An antibody Fv against an EthD domain-containing protein

The starting design is an antibody Fv that sits against a largely helical face of an EthD domain-containing protein, mainly through its heavy chain.

Target: MAMAKLVVTYPADPGATFDRDYYVKVHLPLCQQHFGPAGMTGGEALFPLADDSPFLCLGILSFTDPAAIGAAMAVPGVGEVFADIANFTSVQPTATAMA

Starting Fv: VH: EVQLVQSGAEVKKPGESLKISCKGSGYDFTHQIIGWVRQMPGKGLEWMGIIIFSVGRSRYSPSFQGQVTISADKSISTAYLQWSSLKASDTAMYYCARLEFLGMTFVFDIWGQGTMVTVSS VL: DIQMTQSPSTLSASVGDRVTITCRASQSIGSNLAWYQQRPGKAPKLLIYKASNLHSGVPSRFSGSGSGTEFTLTISSLQPDDFATYYCQHSKEFQPSFTFGQGTKVEIK

Computed backbone of the complex, before any changes:
């Protein structure tokens, strides 16, 4: 069984904002709600310890296997997950599937 | 069939409050994003804002920030647009529409029939 | 902010005519453009998304093209139901933030 992760990177652009509490308490649960049926097994946030990090946050979404990431992008509520990004950050994230 | 049914036409005076509604049917609205669009008489379409039902959060166009309140009651699949004090310049047709995620962007794929709001002394 | 400008503002046409409507963005928007139809007294209806994709149930006489800053909506053979106002609309990828063009009215000649 090959577990997989979707690593969501939030870059530290000049003047960028990131609401850590919202991300952990609202956005990650929203991801679990929508993506859980497609195979998401958990989510966590990593925040930089240093002021000069190139990232505001790394969001790590865990999945049962690589195919589950693709299935998650096809769930009916995926639009709500993307629409919620503006509620916690001013930046556009990138996402990379990793094993 | 997915439908959005809006509350009826309103005739109001300046300074009065108003709350109009947009009720969805045909699907589970717990995964819905509803937007509001204004059309002034003889004019084009203007996006006002959206509400994301599952988180209960609204986002507004800069032109409408602080001018209206957008809310929802997901237990009855209903979105609302609300004014605390109407002005004559609020006279317009107001549409609600469902946002759908297509081609990595959002579009308005299902529209309510519109609510005409007339504000005159 | 991105501005969307449609041309012409109004056009007159006859049933059977080929009609072309232009939408220009103030800066490049890739293919992130949709087209809507609004018949008199009716709510808008989605026609085209992502510049060129026909929405479900839209007749094949409608087509969209363009990328970057210039986009067109074409009606290959105008029908009586096509006398309406047409709007382009931009939104960014993954963002529910919208800009509509001012509209193009297609009238019977």
């Amino acid at each position: 069984m090959a577990m997989a992760k979707l690593v969501v990177t939030y870059p530290a652009d000049p003047g960028a904002t990131f609401d850590r509490d919202y991300y952990v308490k609202v956005h990650l649960p929203l991801c679990q709600q929508h993506f859980g049926p497609a195979g998401m097994t958990g989510g966590e946030a990593l925040f930089p310890l240093a002021d000069d990090s190139p990232f505001l946050c790394l969001g790590i979404l865990s999945f049962t296997d690589p195919a589950a990431i693709g299935a998650a992008m096809a769930v009916p509520g995926v639009g709500e997950v993307f629409a919620d990004i503006a509620n916690f950050t001013s930046v556009q994230p990138t996402a990379t599937a990793m094993a | 069939e997915v439908q959005l049914v809006q509350s009826g036409a309103e005739v109001k005076k300046p300074g009065e409050s108003l709350k109009i509604s947009c009720k969805g049917s045909g699907y589970d609205f717990t995964h819905q994003i509803i937007g509001w669009v204004r059309q002034m008489p003889g004019k084009g379409l203007e996006w006002m804002g959206i509400i994301i039902f599952s988180v209960g959060r609204s986002r507004y166009s800069p032109s409408f920030q602080g001018q209206v309140t957008i809310s929802a009651d997901k237990s009855i699949s209903t979105a609302y647009l609300q004014w605390s004090s109407l002005k004559a310049s609020d006279t317009a047709m107001y549409y609600c529409a469902r946002l759908e995620f297509l081609g990595m962007t959002f579009v308005f794929d299902i529209w309510g029939q519109g609510t005409m709001v007339t504000v005159s002394s | 902010d991105i501005q969307m400008t449609q041309s012409p503002s109004t056009l007159s046409a006859s049933v059977g005519d080929r009609v072309t409507i232009t939408c220009r963005a103030s800066q490049s928007i890739g293919s992130n453009l949709a087209w809507y139809q609004q018949r008199p007294g009716k709510a808008p209806k989605l026609l085209i998304y992502k510049a060129s994709n026909l929405h479900s149930g839209v007749p094949s006489r409608f087509s969209g093209s363009g990328s970057g800053t210039e986009f067109t909506l074409t009606i290959s053979s105008l029908q009586p139901d096509d006398f309406a106002t047409y709007y382009c609309q931009h939104s960014k990828e993954f963002q529910p933030s919208f800009t509509f063009g001012q509209g193009t009215k297609v009238e019977i000649k």

The structures are predicted, and every change in binding is computed from them rather than measured. Numbering is sequential along each chain.

In heavy CDR1, His31 lies against target His34 and Gly77, and Ile33 against Glu80. From heavy CDR2, Ile52 meets target Glu80 and Ala83, while Ser54 hydrogen-bonds to Glu80 through both side chain and backbone. Heavy Val55, Arg57 and Arg59 touch target Leu30, Tyr22 and Ala86, respectively. Heavy Phe101 and Phe106, with light Phe94 and Pro96, reach from the CDR3 loops to cover target Gly79, Phe82 and Ala83. Each mutant is built on and compared with the current lead, initially this design.

Heavy S54H with V55L greatly reduces predicted binding. No reliable pose emerges. Histidine removes the hydroxyl bonded to target Glu80, and leucine adds bulk against target Leu30, so either could upset the fit of heavy CDR2.

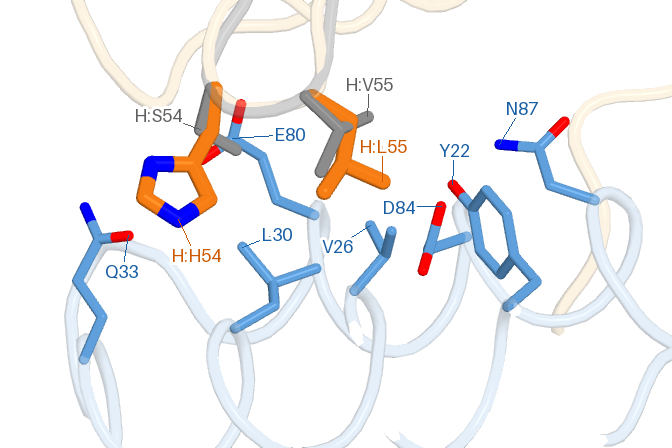
Heavy S54H and V55L on the earlier pose, with old side chains gray, new ones orange, and target residues, including Leu30 and Glu80, blue. Here and below, any dashes link polar atoms that lie close in one sampled model; some don't hold up in repeat predictions, and the text doesn't count them.

The heavy H31F and I33W mutant ranks far lower. It cannot be placed with confidence. Phenylalanine takes polarity away beside target His34 and Gly77, and tryptophan may be too large for the space isoleucine fills against target Glu80.

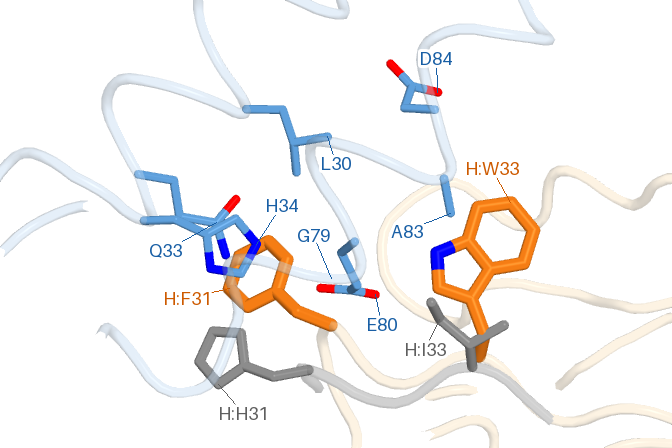
Heavy H31F and I33W, overlaid on the earlier pose near target His34 and Glu80.

With light E93I and F94L, predicted binding is improved, and this mutant becomes the current lead. Light Glu93 only grazes target Gln92, whereas Ile93 rests on target Phe82 and Ala83. Light position 94 trades target Phe82 for Ile85 and Gln92. Heavy Arg59 also gains a hydrogen bond to the target Ala86 backbone, and heavy Phe101 reaches target Val78. Replacing a charge with hydrocarbon plausibly suits this nonpolar patch, though the two substitutions cannot be separated.

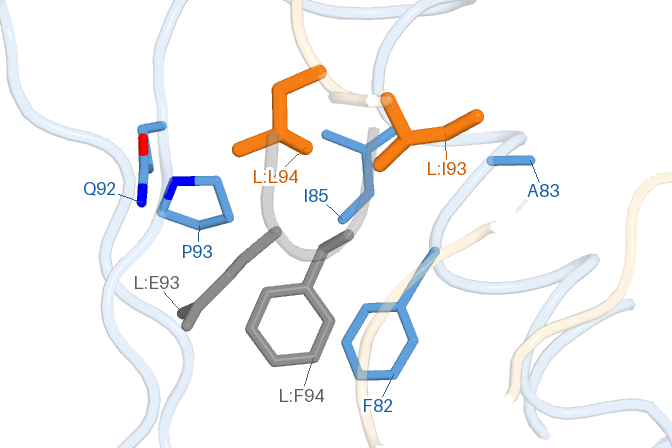
Light E93I and F94L near target Phe82, Ala83, Ile85 and Gln92, with the old binder on the new pose.

Heavy V55A with F101T ranks much lower, leaving no dependable pose. In the current lead, heavy Val55 touches target Val26 and Leu30, and heavy Phe101 covers target Val78, Gly79 and Phe82. Shrinking both probably strips hydrophobic contact from two separate patches.

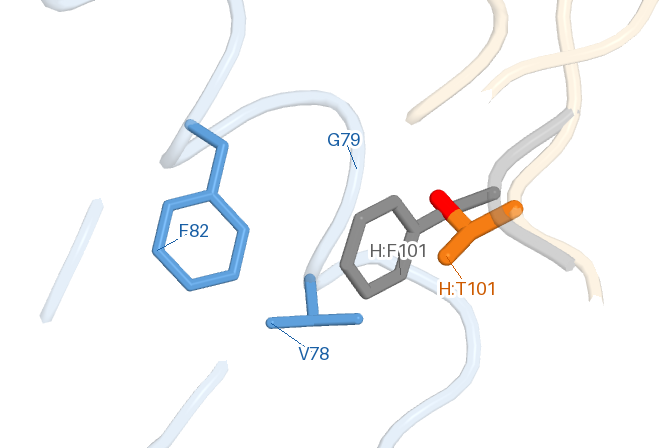
Heavy F101T on the earlier pose, beside target Val78, Gly79 and Phe82.

Predicted binding falls sharply with heavy I52L and S54K, and the placement becomes uncertain. Leucine alters the branching that fits against target Glu80, Ala83 and Asp84. Lysine might seem a natural partner for Glu80, but its long chain is unlikely to reproduce serine's close hydrogen bond.

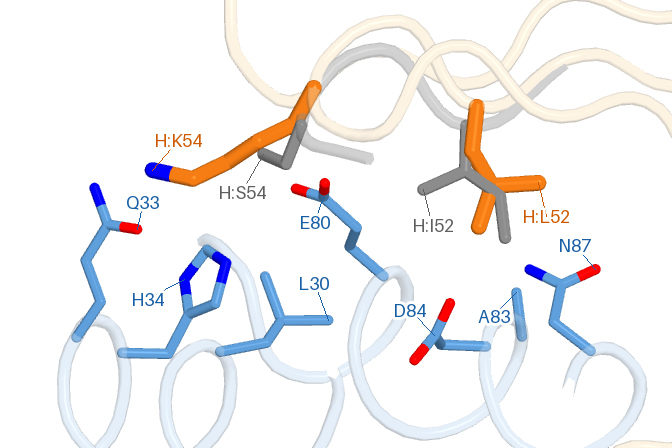
Heavy I52L and S54K near target Glu80, Ala83 and Asp84.

Heavy S54R with F101Y also ranks far lower. Without a trustworthy pose, only the old contacts offer clues: arginine may crowd the serine's site at target Glu80, while tyrosine adds a hydroxyl to a ring lying on nonpolar target Val78 and Phe82.

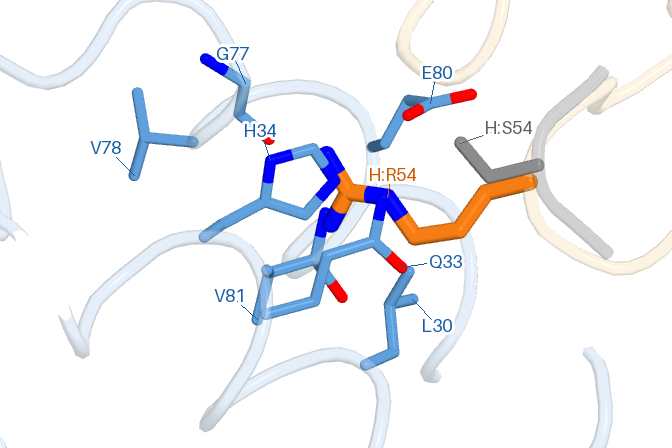
Heavy S54R on the earlier pose, near target Gln33, His34 and Glu80.

Combining heavy R59V and F106P strongly reduces predicted binding, and no convincing complex forms. Valine cannot supply arginine's hydrogen bond to the target Ala86 backbone. Proline removes the ring over target Gly79 and Phe82 and may also distort heavy CDR3.

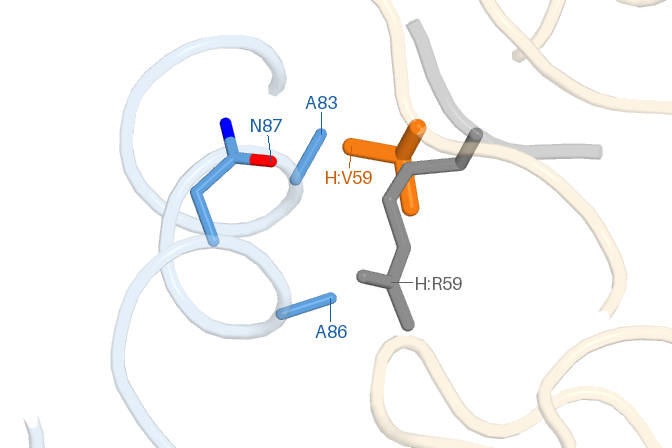
Heavy R59V beside target Ala83, Ala86 and Asn87.

The heavy I33Y and I52A mutant ranks far below the current lead. Both isoleucines lean on target Glu80, and enlarging one while trimming the other gives no reliable pose. Volume apparently cannot simply be moved from one loop to its neighbor.

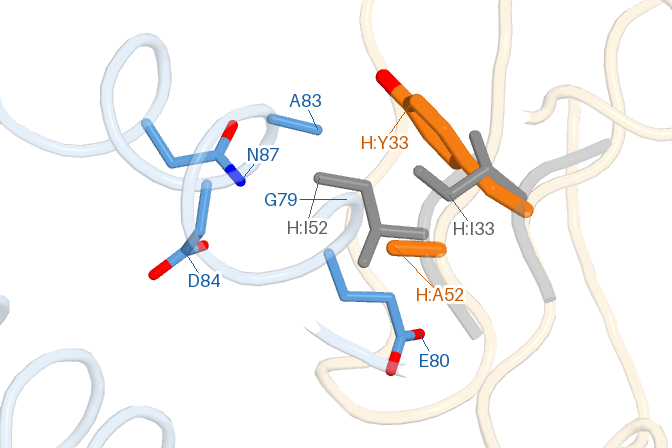
Heavy I33Y and I52A on the earlier pose, around target Glu80, Ala83 and Asp84.

Heavy I33L with F106D leaves predicted binding much reduced and the docking unresolved. Leucine is a modest change of shape against target Glu80. Aspartate puts a charge where a ring covers target Gly79 and Phe82, which is probably costly to bury, although either substitution could contribute.

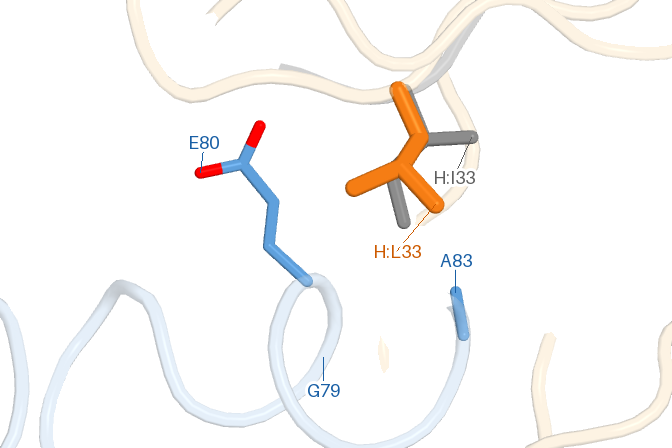
Heavy I33L on the earlier pose, next to target Gly79, Glu80 and Ala83.

Pairing heavy I33Y with V55I ranks much lower too, without a settled pose. Heavy Ile52 is intact here, which adds to the suspicion that tyrosine fits poorly against target Glu80. Still, the extra carbon at heavy position 55 could crowd target Val26 and Leu30.

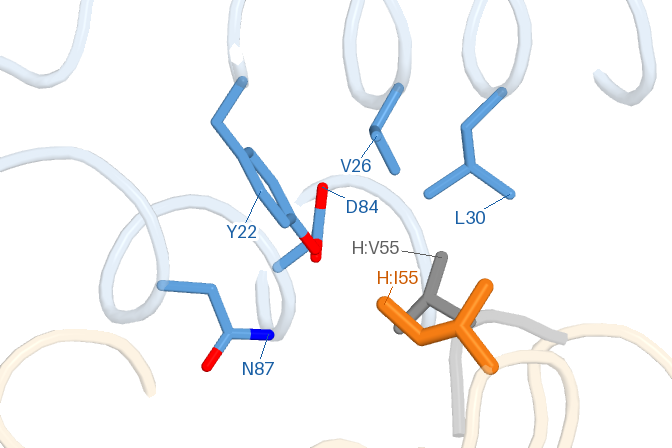
Heavy V55I on the earlier pose, near target Val26 and Leu30.

For heavy S54H with light P96K, predicted binding is greatly reduced. The Fv has no clear placement. Histidine again removes the hydroxyl that engages target Glu80. Light Pro96 only brushes target Ala86 in the current lead, so any cost there may come from loop shape or added charge.

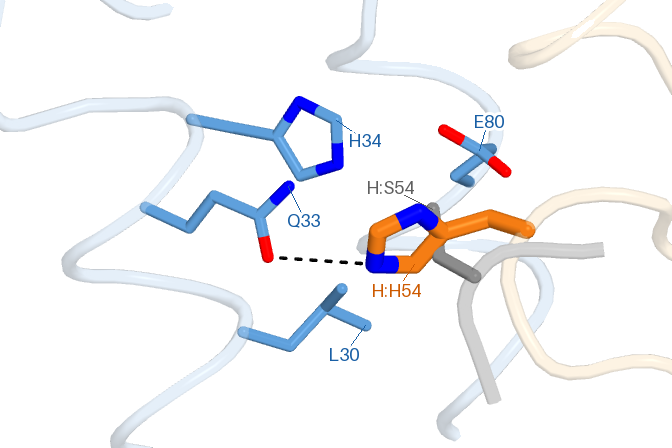
Heavy S54H among target Leu30, Gln33, His34 and Glu80.

Heavy L102I with light L94Y ranks far higher and becomes the current lead. Light Tyr94 keeps leucine's contacts with target Ile85 and Gln92 and extends to Phe82 and Pro93. Heavy Ile33 picks up target Gly79, and heavy Met104 meets target Phe82. Heavy position 102 makes no consistent target contact before or after. The broader reach of tyrosine is the likelier explanation, but isoleucine could help indirectly by shaping heavy CDR3.

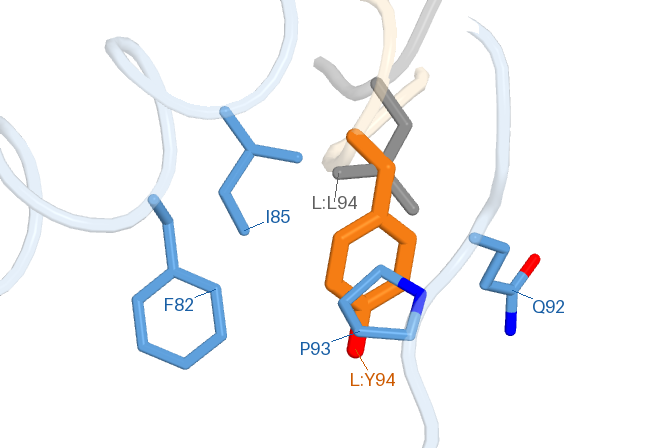
Light L94Y with target Phe82, Ile85, Gln92 and Pro93.

Heavy R59Y and light P96K together reduce predicted binding severely. Heavy Tyr59 still touches target Ala86, but light Lys96 gives up the contact proline now makes with target Ala83. Although heavy His31 gains a hydrogen bond to target Glu80, heavy Phe53 loses its backbone bond to that residue, and heavy Ile33 and Val55 let go of target Gly79 and Val26, respectively. The disturbance seems to spread well beyond the substituted sites.

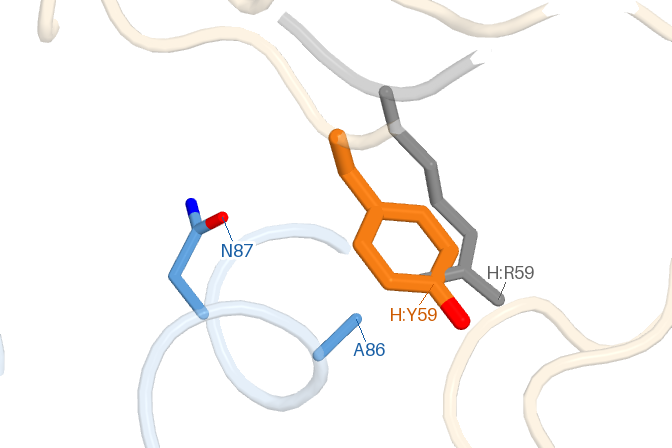
Heavy R59Y beside target Ala86 and Asn87.

The heavy F106L and light Y94Q mutant ranks far lower. Heavy Leu106 retains contact with target Gly79 and Ala83, but light Gln94 merely skims target Ile85 and Gln92, losing Phe82 and Pro93. The Fv shifts, separating heavy Val55, Arg57 and Met104 from target Asp84, Asn87 and Phe82, respectively. A flexible amide probably cannot replace the tyrosine ring, though the smaller leucine may share the blame.

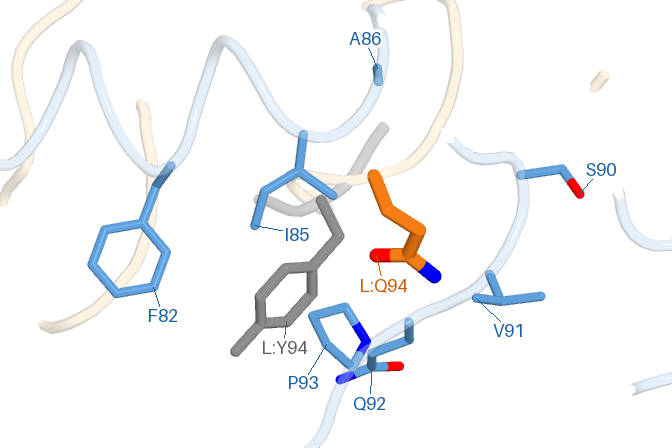
Light Y94Q near target Phe82, Ile85, Gln92 and Pro93.

Predicted binding drops steeply with heavy V55Y and F101W, which yield no credible pose. Heavy Val55 now nestles among target Val26, Leu30 and Asp84, while heavy Phe101 lies over target Val78, Gly79 and Phe82. The larger side chains may overfill these sites.

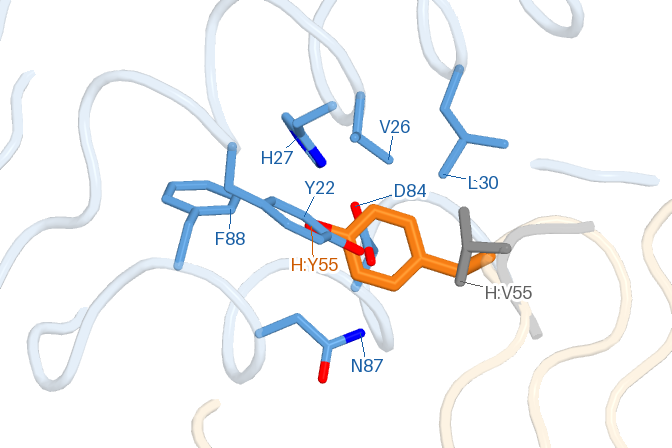
Heavy V55Y on the earlier pose, among target Tyr22, Val26, Leu30 and Asp84.

Heavy Q32H with F53L improves predicted binding and is carried forward as the current lead. Heavy Gln32 scarcely reaches target Glu80, whereas His32 lies against target Gly77 and hydrogen-bonds to its backbone. Heavy Leu53 keeps the backbone bond to target Glu80, which needs no aromatic ring. Heavy Glu100 also bonds to the Gly77 backbone, and heavy His31 meets target Gln33. These gains presumably outweigh the lost contacts of heavy Val55 with target Asp84 and light Tyr94 with target Phe82, though neither substitution is tested alone.

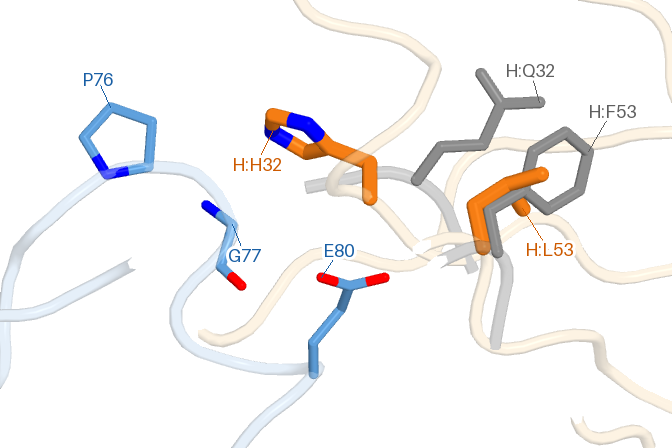
Heavy Q32H and F53L near target Pro76, Gly77 and Glu80.

Heavy S54L with F101H ranks much lower. Heavy Ser54 hydrogen-bonds to target Gln33 and Glu80 in the current lead, but Leu54 has no lasting target contact. Heavy His101 leaves target Val78, Gly79 and Phe82 for Leu49, touching it and bonding to its backbone. Heavy His31 and Met104 also lose target Gln33 and Phe82, respectively. The new contact appears to be poor compensation.

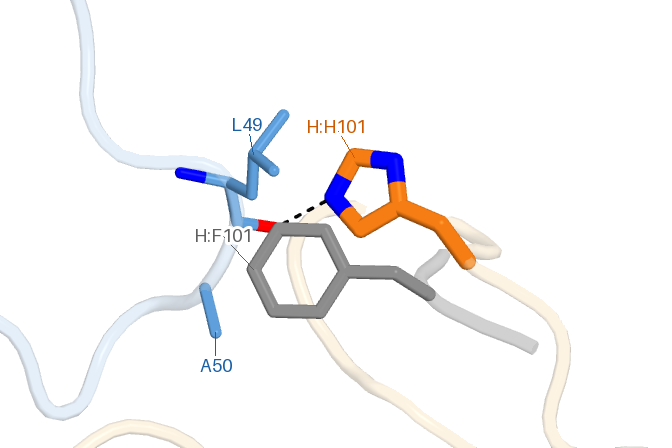
Heavy F101H near target Leu49 and Ala50, with the old binder on the new pose.

The best design overall carries heavy Q32H, F53L and L102I with light E93I and F94Y. It ranks far higher than the start, and its interface is predicted with confidence.

Final Fv: VH: EVQLVQSGAEVKKPGESLKISCKGSGYDFTHHIIGWVRQMPGKGLEWMGIIILSVGRSRYSPSFQGQVTISADKSISTAYLQWSSLKASDTAMYYCARLEFIGMTFVFDIWGQGTMVTVSS VL: DIQMTQSPSTLSASVGDRVTITCRASQSIGSNLAWYQQRPGKAPKLLIYKASNLHSGVPSRFSGSGSGTEFTLTISSLQPDDFATYYCQHSKIYQPSFTFGQGTKVEIK

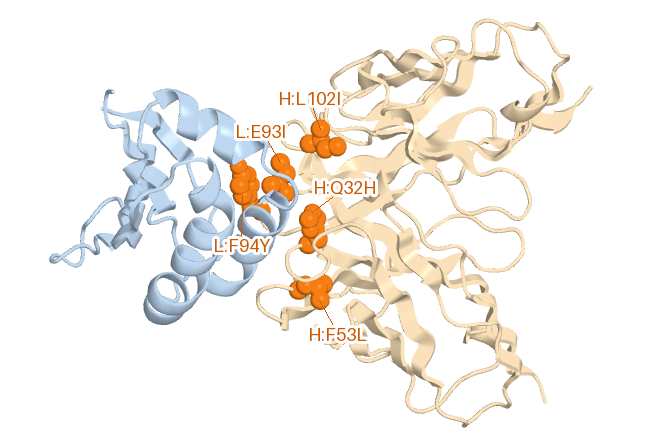
The final complex, with the target pale blue, the binder pale orange and side chains that differ from the start as orange spheres.

The predictions favor a binder that surrounds target Glu80 with a closely fitted set of heavy-chain residues: branched Ile33 and Ile52, the backbone of position 53, and a small hydrogen-bonding serine at 54. Nearby, they favor compact heavy Val55 against target Val26 and Leu30, and heavy His32 and Glu100 as partners for the target Gly77 backbone. The nonpolar surface around target Gly79, Phe82 and Ala83 is best covered by heavy Phe101, Met104 and Phe106 with light Ile93 and Pro96, while light Tyr94 extends the interface over target Ile85, Gln92 and Pro93.

The predictions disfavor larger residues at heavy 54, reshaping heavy 33, 52 or 55 even conservatively, replacing heavy Arg59, Phe101 or Phe106, and putting glutamine at light 94 or lysine at light 96. Because the substitutions all come in pairs, these individual preferences remain inferences. Together they suggest preserving the heavy-chain core and seeking better predicted binding at its edges, in light 93 and 94 and around heavy 32.